# Nanobody substitutions against a RelE/ParE family toxin

The target is a type II toxin-antitoxin system RelE/ParE family toxin from Paraburkholderia: MVQMKCKLLILEEAQEDTKDLRRYILKSFGAETWKQTSAQLANTFGNIRQFPQSGYVPAELSDFGGLNFREALSGQNRVIYEVRDGTIYIHVVTDTRRDLRTLLQKRLLRSR

The starting nanobody, numbered sequentially along its chain: QVQLQESGGGLVQPGGSLRLSCAASGRTFSGYAMSWFRQAPGKEREFVATASQLEGLKFYADSVQGRFTVSRDNAKNTVYLQMNSLKPEDTAVYYCAIGRTITTSLDYDYWGQGTQVTVSS

Predicted starting complex, target first:
């Protein structure tokens, strides 16, 4: 069976999130951990492209119906994405241990 | 004017290696995905690999996983494809493509003219 994979667009804020994550991991855990983390992210993005409806609604956004945000876990990290018109928009890549309510609400609910 | 120029193709024996380069000019592409596709005679153009906008985040077709390595140098505006353990089935024209979206479809904004890779005894 041939699977149609959605297009994936990594938004500039998510690109900056990932640069920040890389710096943190390299400083705190070293290059091997970053290689593993980046491989996990690639696998997660691949799964999102193949099954975009498989993610969960982030608890921080559950009160804001009508928004198509979803979440996938990638090891210790959360990937917040949106599916629109056959395109997946990667909005946030962040460590699960961060306080995310304010960040997600500010980034995802401000003037879009 | 954006132009993409592939190089590094050629004739190689099975098991050999080649390194392809694609230099982009006309603008910077640090916020873009840089991808490789290939087309063998009589077949449709198919996805090979992507060096995404994120360092370390790369995607490969199943047929080349473990044998090919994609990389990029944003300062040189260049994407590379290191091809090891080459097989006759890898014979094709290889194209670089640059776009904002990461996809295995041909929906990319810029395309090179291609470079021939031939794997034969």
């Amino acid at each position: 069976m041939v699977q149609m994979k959605c297009k994936l667009l990594i938004l500039e804020e998510a690109q900056e999130d990932t640069k920040d994550l890389r710096r943190y991991i390299l400083k705190s855990f070293g290059a091997e951990t970053w290689k593993q983390t980046s491989a996990q992210l690639a696998n997660t993005f691949g799964n999102i492209r193949q099954f975009p409806q498989s993610g969960y609604v982030p608890a921080e956004l559950s009160d804001f119906g009508g928004l198509n945000f979803r979440e996938a876990l990638s090891g210790q990290n959360r990937v917040i994405y949106e599916v629109r018109d056959g395109t997946i928009y990667i909005h946030v890549v962040t460590d699960t241990r961060r306080d995310l309510r304010t960040l997600l609400q500010k980034r995802l609910l401000r003037s879009r | 004017q954006v132009q993409l120029q592939e190089s590094g193709g050629g004739l190689v024996q099975p098991g050999g290696s080649l390194r392809l380069s694609c230099a982009a000019s006309g603008r910077t592409f640090s916020g873009y995905a840089m991808s490789w596709f290939r087309q063998a005679p009589g077949k449709e153009r198919e996805f090979v690999a992507t060096a995404s906008q994120l360092e370390g985040l790369k995607f490969y077709a199943d047929s080349v996983q473990g044998r090919f390595t994609v990389s990029r140098d944003n300062a040189k505006n260049t994407v590379y494809l290191q091809m090891n353990s080459l097989k006759p089935e890898d014979t094709a024209v290889y194209y670089c493509a640059i776009g904002r979206t990461i996809t295995t479809s041909l929906d990319y904004d810029y395309w090179g003219q291609g470079t021939q890779v031939t794997v034969s005894s």

Every structure and binding outcome here is a prediction, with no experimental measurement behind it.

Mutant 1. Binder G56, in CDR2, hydrogen-bonds through its backbone to target S38. What does G56T do? Result: predicted affinity rises, and this mutant becomes the parent sequence. T56 rests against target W34 and S38. Binder L54 gains contact with target F45 and binder F59 with target R49, while binder L57 loses target L41. A small side chain may help by adding contact or restraining the loop.

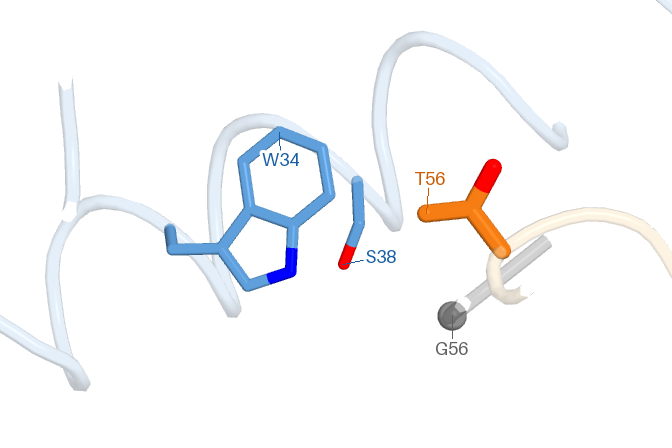
G56T with target W34 and S38, showing the old side chain in gray, the new one in orange and target residues in blue. Throughout, dashed lines are the polar contacts of just the one model drawn; only those that persist from model to model count as bonds in the text.

Mutant 2. Binder L57, also in CDR2, lies against target A42 and F45. How does L57R fare? Result: by the model, the mutant is far less likely to bind, and no reliable complex emerges. A long, charged side chain is probably a poor match for this nonpolar patch on the target helix.

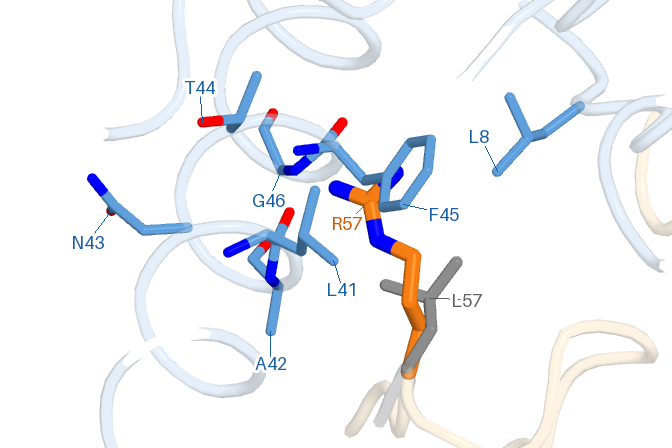
L57R laid onto the earlier pose, with target residues including L41, A42 and F45.

Mutant 3. What if the same leucine, against target A42 and F45, becomes small and polar through L57S? Result: predicted affinity falls sharply, and the binder's placement is uncertain. Serine presumably offers too little nonpolar surface to cover the patch.

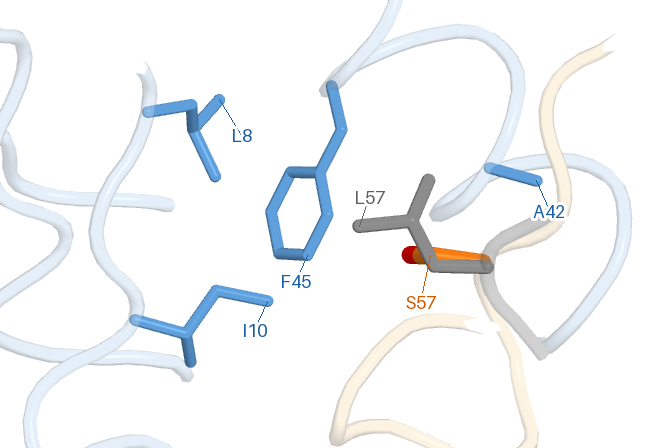
L57S with target L8, I10, A42 and F45.

Mutant 4. Binder F59, in CDR2, contacts target L8 and R49. What follows from F59L? Result: the model rates binding less likely. L59 only grazes target R49, and binder L57 loses target A42, although binder T101 and I102 gain contacts with target K7 and I10, respectively. The aromatic ring may span this site better than the smaller leucine can.

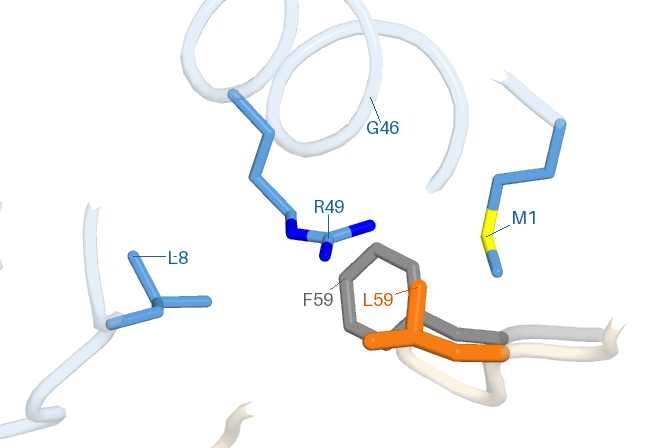
F59L with target M1, L8, G46 and R49.

Mutant 5. Binder E55, in CDR2, lies against target R22 and forms a salt bridge with it. What is the effect of E55A? Result: there is a large fall in predicted affinity, with no dependable binding arrangement. Alanine removes both charge and polar atoms, which suggests that an acidic group is valuable near this arginine.

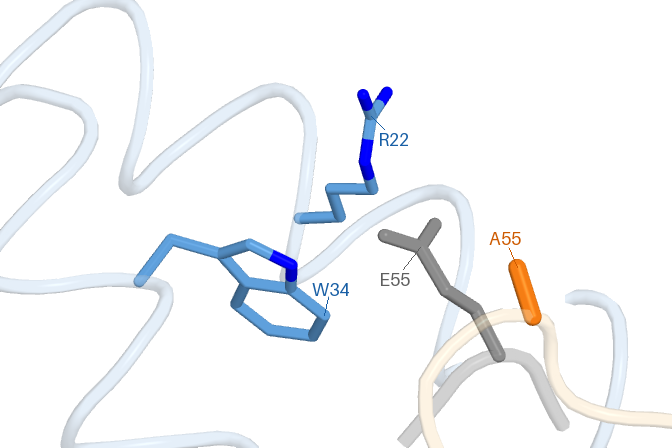
E55A with target R22 and W34.

Mutant 6. Binder T104, in CDR3, only brushes target R49. Does T104S change anything? Result: predicted affinity is about the same, and the parent sequence is kept. S104 makes equally light contact with the arginine, so threonine's methyl group seems to contribute little.

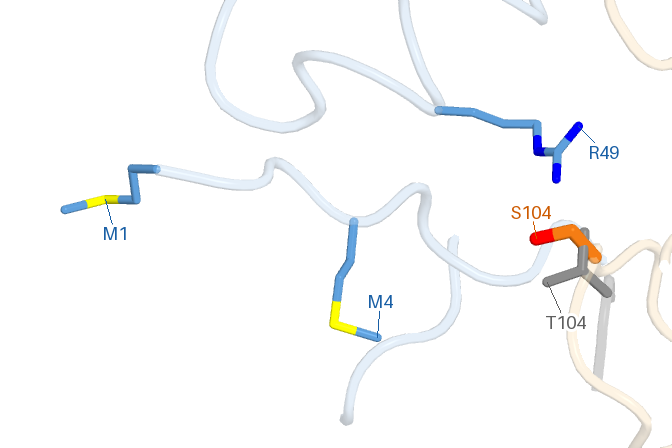
T104S with target M1, M4 and R49.

Mutant 7. Binder T56 rests against target W34 and S38. What happens with T56S? Result: by the model, binding is about as likely as before, and T56 stays. Serine only skims target S38 and A42. The earlier gain over glycine therefore probably owes less to the methyl group's packing than to something both residues offer, such as a hydroxyl or a less flexible backbone.

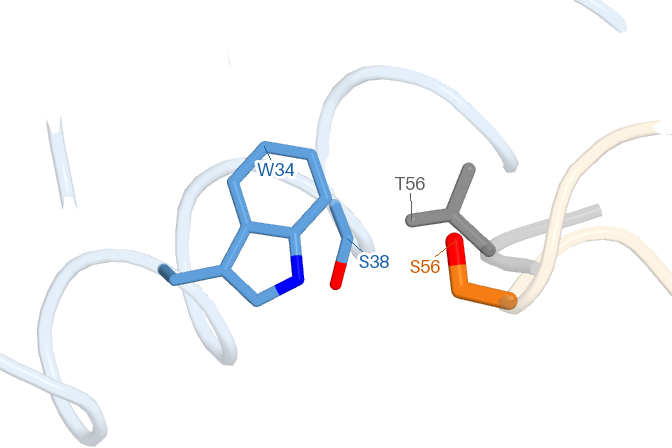
T56S with target W34 and S38.

Mutant 8. Binder I102, in CDR3, sits against L8 on a target strand, and their backbones share a hydrogen bond. How does I102V compare? Result: predicted affinity falls steeply, and the model cannot place the binder with confidence. Valine keeps the same backbone groups but is one carbon smaller. That carbon may help seat the loop, though the contacts do not explain so large a loss.

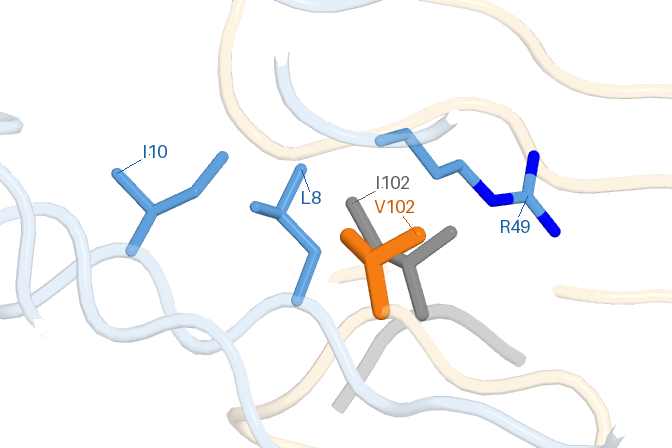
I102V with target L8, I10 and R49.

Mutant 9. Binder G31, in CDR1, makes marginal contact with target Q15. What does G31F bring? Result: predicted affinity hardly moves, so the substitution is not carried forward. F31 lies against target E12 and Q15 and makes a backbone hydrogen bond to the latter. Covering these polar residues with a ring may cost about as much in lost hydration as it gains.

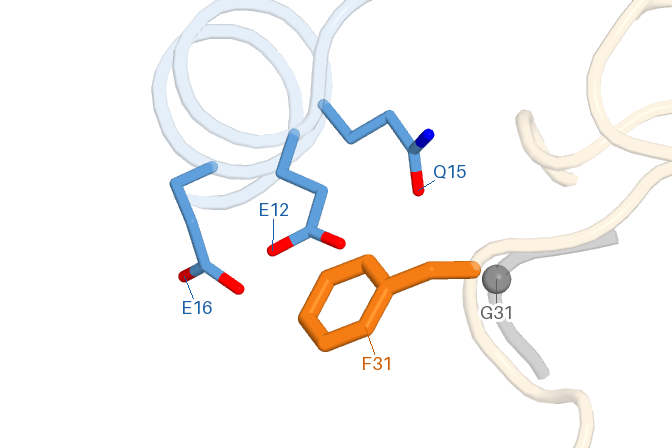
G31F with target E12, Q15 and E16.

Mutant 10. Binder L57 covers target A42 and F45. How does the acidic substitution L57E perform? Result: the mutant is less likely to bind, by the model. E57 reaches both residues, but binder F59 loses target L8 and binder T103 loses target K7. Glutamate's carbons can apparently supply some packing, while its charge suits the nonpolar patch poorly.

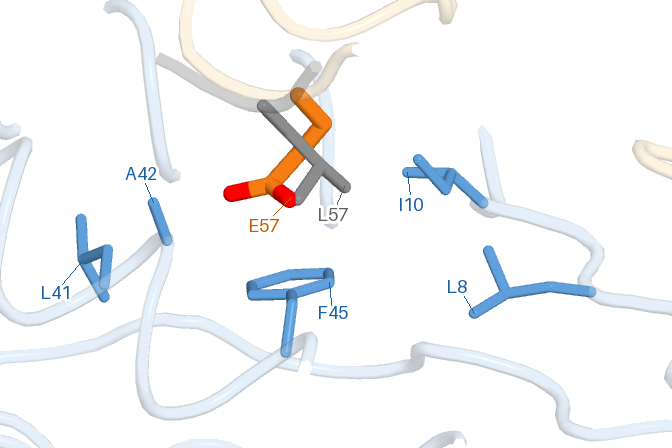
L57E with target L8, I10, L41, A42 and F45.

Mutant 11. Binder Q53, in CDR2, leans on target Q15. What comes of Q53S? Result: a large drop in predicted affinity follows, and no trustworthy complex is found. Serine may be too short to reach the target glutamine, although that contact alone hardly accounts for the size of the effect.

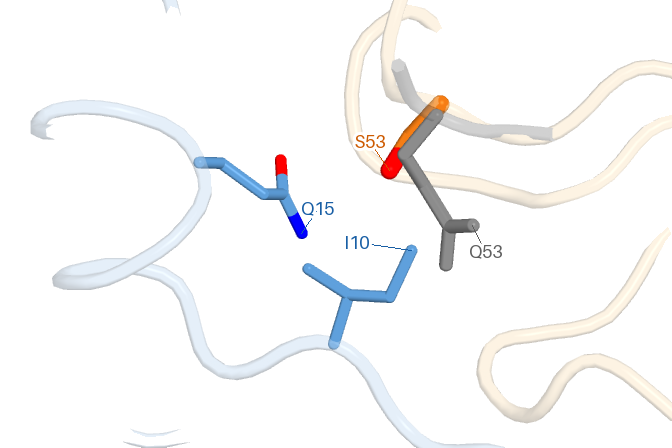
Q53S laid onto the earlier pose, with target I10 and Q15.

Mutant 12. Where binder L57 meets target A42 and F45, what does the nonpolar substitution L57M do? Result: predicted affinity falls. M57 touches target L41 as well as A42 and F45, and binder T56 gains a hydrogen bond to target S38, but binder F59 loses target L8. Together with the arginine, serine and glutamate mutants, this suggests that leucine's branched shape matters as well as its nonpolar character.

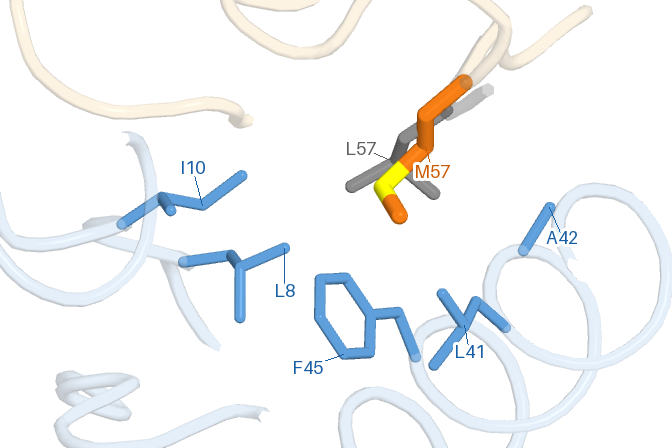
L57M with target L8, I10, L41, A42 and F45.

Mutant 13. Binder T104 sits just within reach of target R49. What is the outcome of T104E? Result: the model finds binding far more likely, and this mutant, carrying G56T/T104E, becomes the parent sequence. E104 forms a salt bridge with target R49. Its length and negative charge probably let it engage an arginine that threonine and serine only brush.

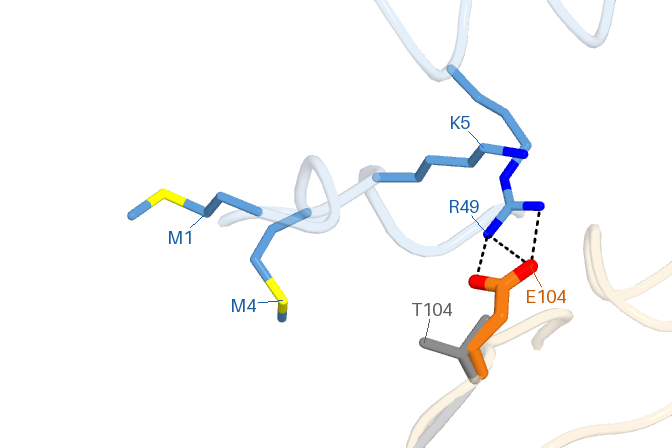
T104E with target M1, M4, K5 and R49.

Mutant 14. Binder L54, in CDR2, nestles among target I10, Q15, T18 and F45. What does L54I do? Result: predicted affinity is essentially unchanged, and leucine is retained. I54 keeps target I10, T18 and F45 but loses Q15. In this pose, the site seems to accept either branching pattern in a side chain of this size.

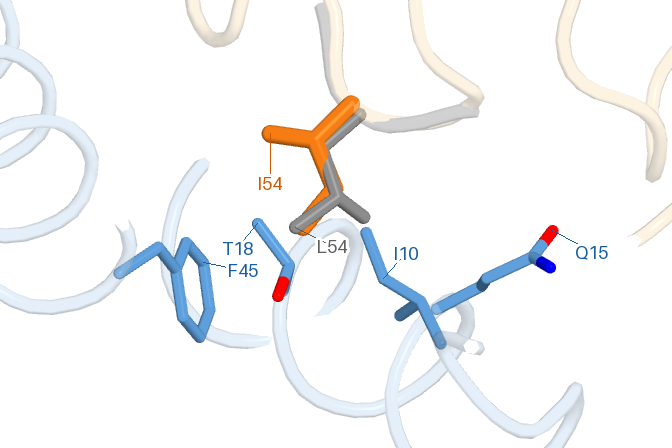
L54I with target I10, Q15, T18 and F45.

Mutant 15. With binder L54 still among target I10, Q15, T18 and F45, how does L54W fare? Result: binding becomes much less likely by the model, which settles on no reliable arrangement. Tryptophan's rigid double ring is probably too bulky for a space that holds leucine or isoleucine.

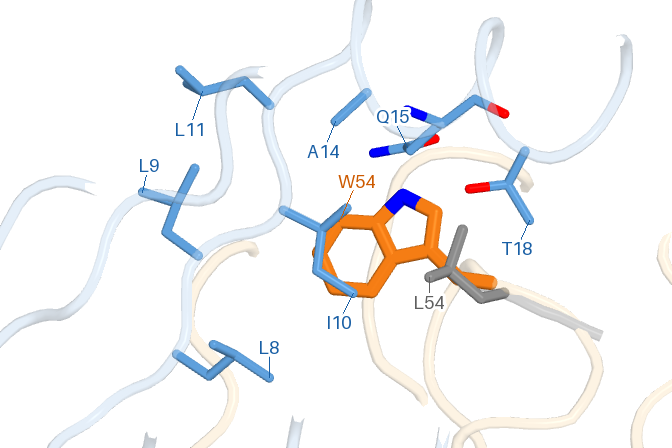
L54W laid onto the earlier pose, with target residues including I10, A14, Q15 and T18.

Mutant 16. Binder E55 forms its salt bridge with target R22. What happens when E55D shortens it? Result: predicted affinity rises, making E55D/G56T/T104E the parent sequence. The pose shifts, and D55 only grazes target R22. Binder L54 leaves target I10, T18 and F45 for E16 and K19, while binder T56 gains a hydrogen bond to target T18. The salt bridge is thus dispensable here. Since alanine fared so poorly, the acidic group may still matter, with the shorter side chain allowing a more favorable seating.

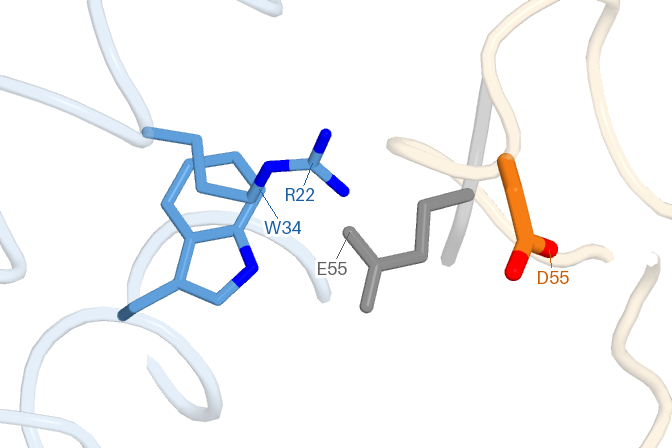
E55D with target R22 and W34.

Mutant 17. Binder L54 now lies along target Q15, E16 and K19. What does L54I do in this setting? Result: predicted affinity falls, and the parent sequence stands. I54 contacts target I10, T18 and F45, and binder L57 gains target A42, but binder T56 loses its hydrogen bond to target T18 and its packing against T18 and K19. Isoleucine seems to favor the earlier seating, which would explain why the same substitution was neutral before E55D.

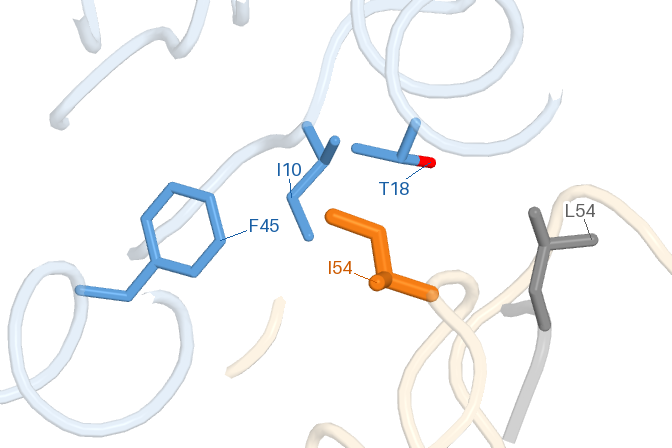
L54I with the old binder laid onto the new pose, showing target I10, T18 and F45.

The best design overall carries E55D/G56T/T104E and is predicted to be far more likely to bind than the starting nanobody: QVQLQESGGGLVQPGGSLRLSCAASGRTFSGYAMSWFRQAPGKEREFVATASQLDTLKFYADSVQGRFTVSRDNAKNTVYLQMNSLKPEDTAVYYCAIGRTITESLDYDYWGQGTQVTVSS

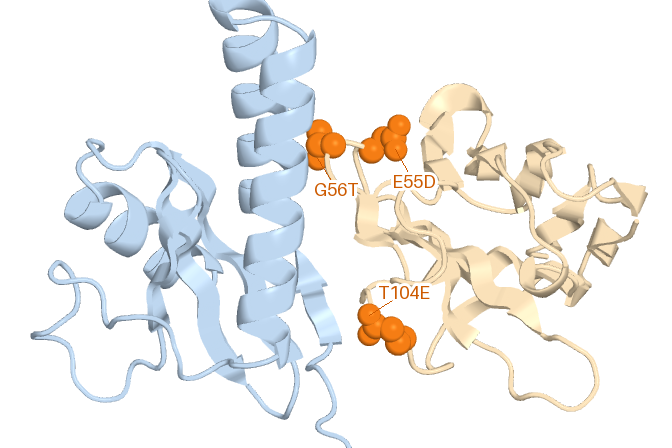
The whole final complex, with the target in pale blue, the binder in pale orange and side chains that differ from the start as orange spheres.

The predictions favor a binder that holds the target's helices with CDR2 and its strand with CDR3, as in the confidently modelled final interface. In CDR2, they favor Q53 against target Q15, and L54 along target Q15, E16 and K19. Position 55 does best with a short acid near target R22. Position 56 suits a small hydroxyl-bearing residue, with threonine hydrogen-bonding to target T18. The nonpolar surface calls for leucine at 57, against target S38, L41 and F45, and phenylalanine at 59, against target L8, A42 and F45.

In CDR3, the predictions favor isoleucine at 102, paired backbone to backbone with target L8, and glutamate at 104 for a salt bridge with target R49. Binder T101, T103 and D107 gather around target K7, with D107 forming another salt bridge, though none of these was varied.

The model argues against shrinking binder Q53, F59 or I102, placing alanine at 55 or tryptophan at 54, and swapping L57 for a charged, small polar or unbranched side chain. Extra contacts, as with G31F and L57M, need not raise predicted affinity, and a substitution tolerated in one pose, such as L54I, can lower it in another.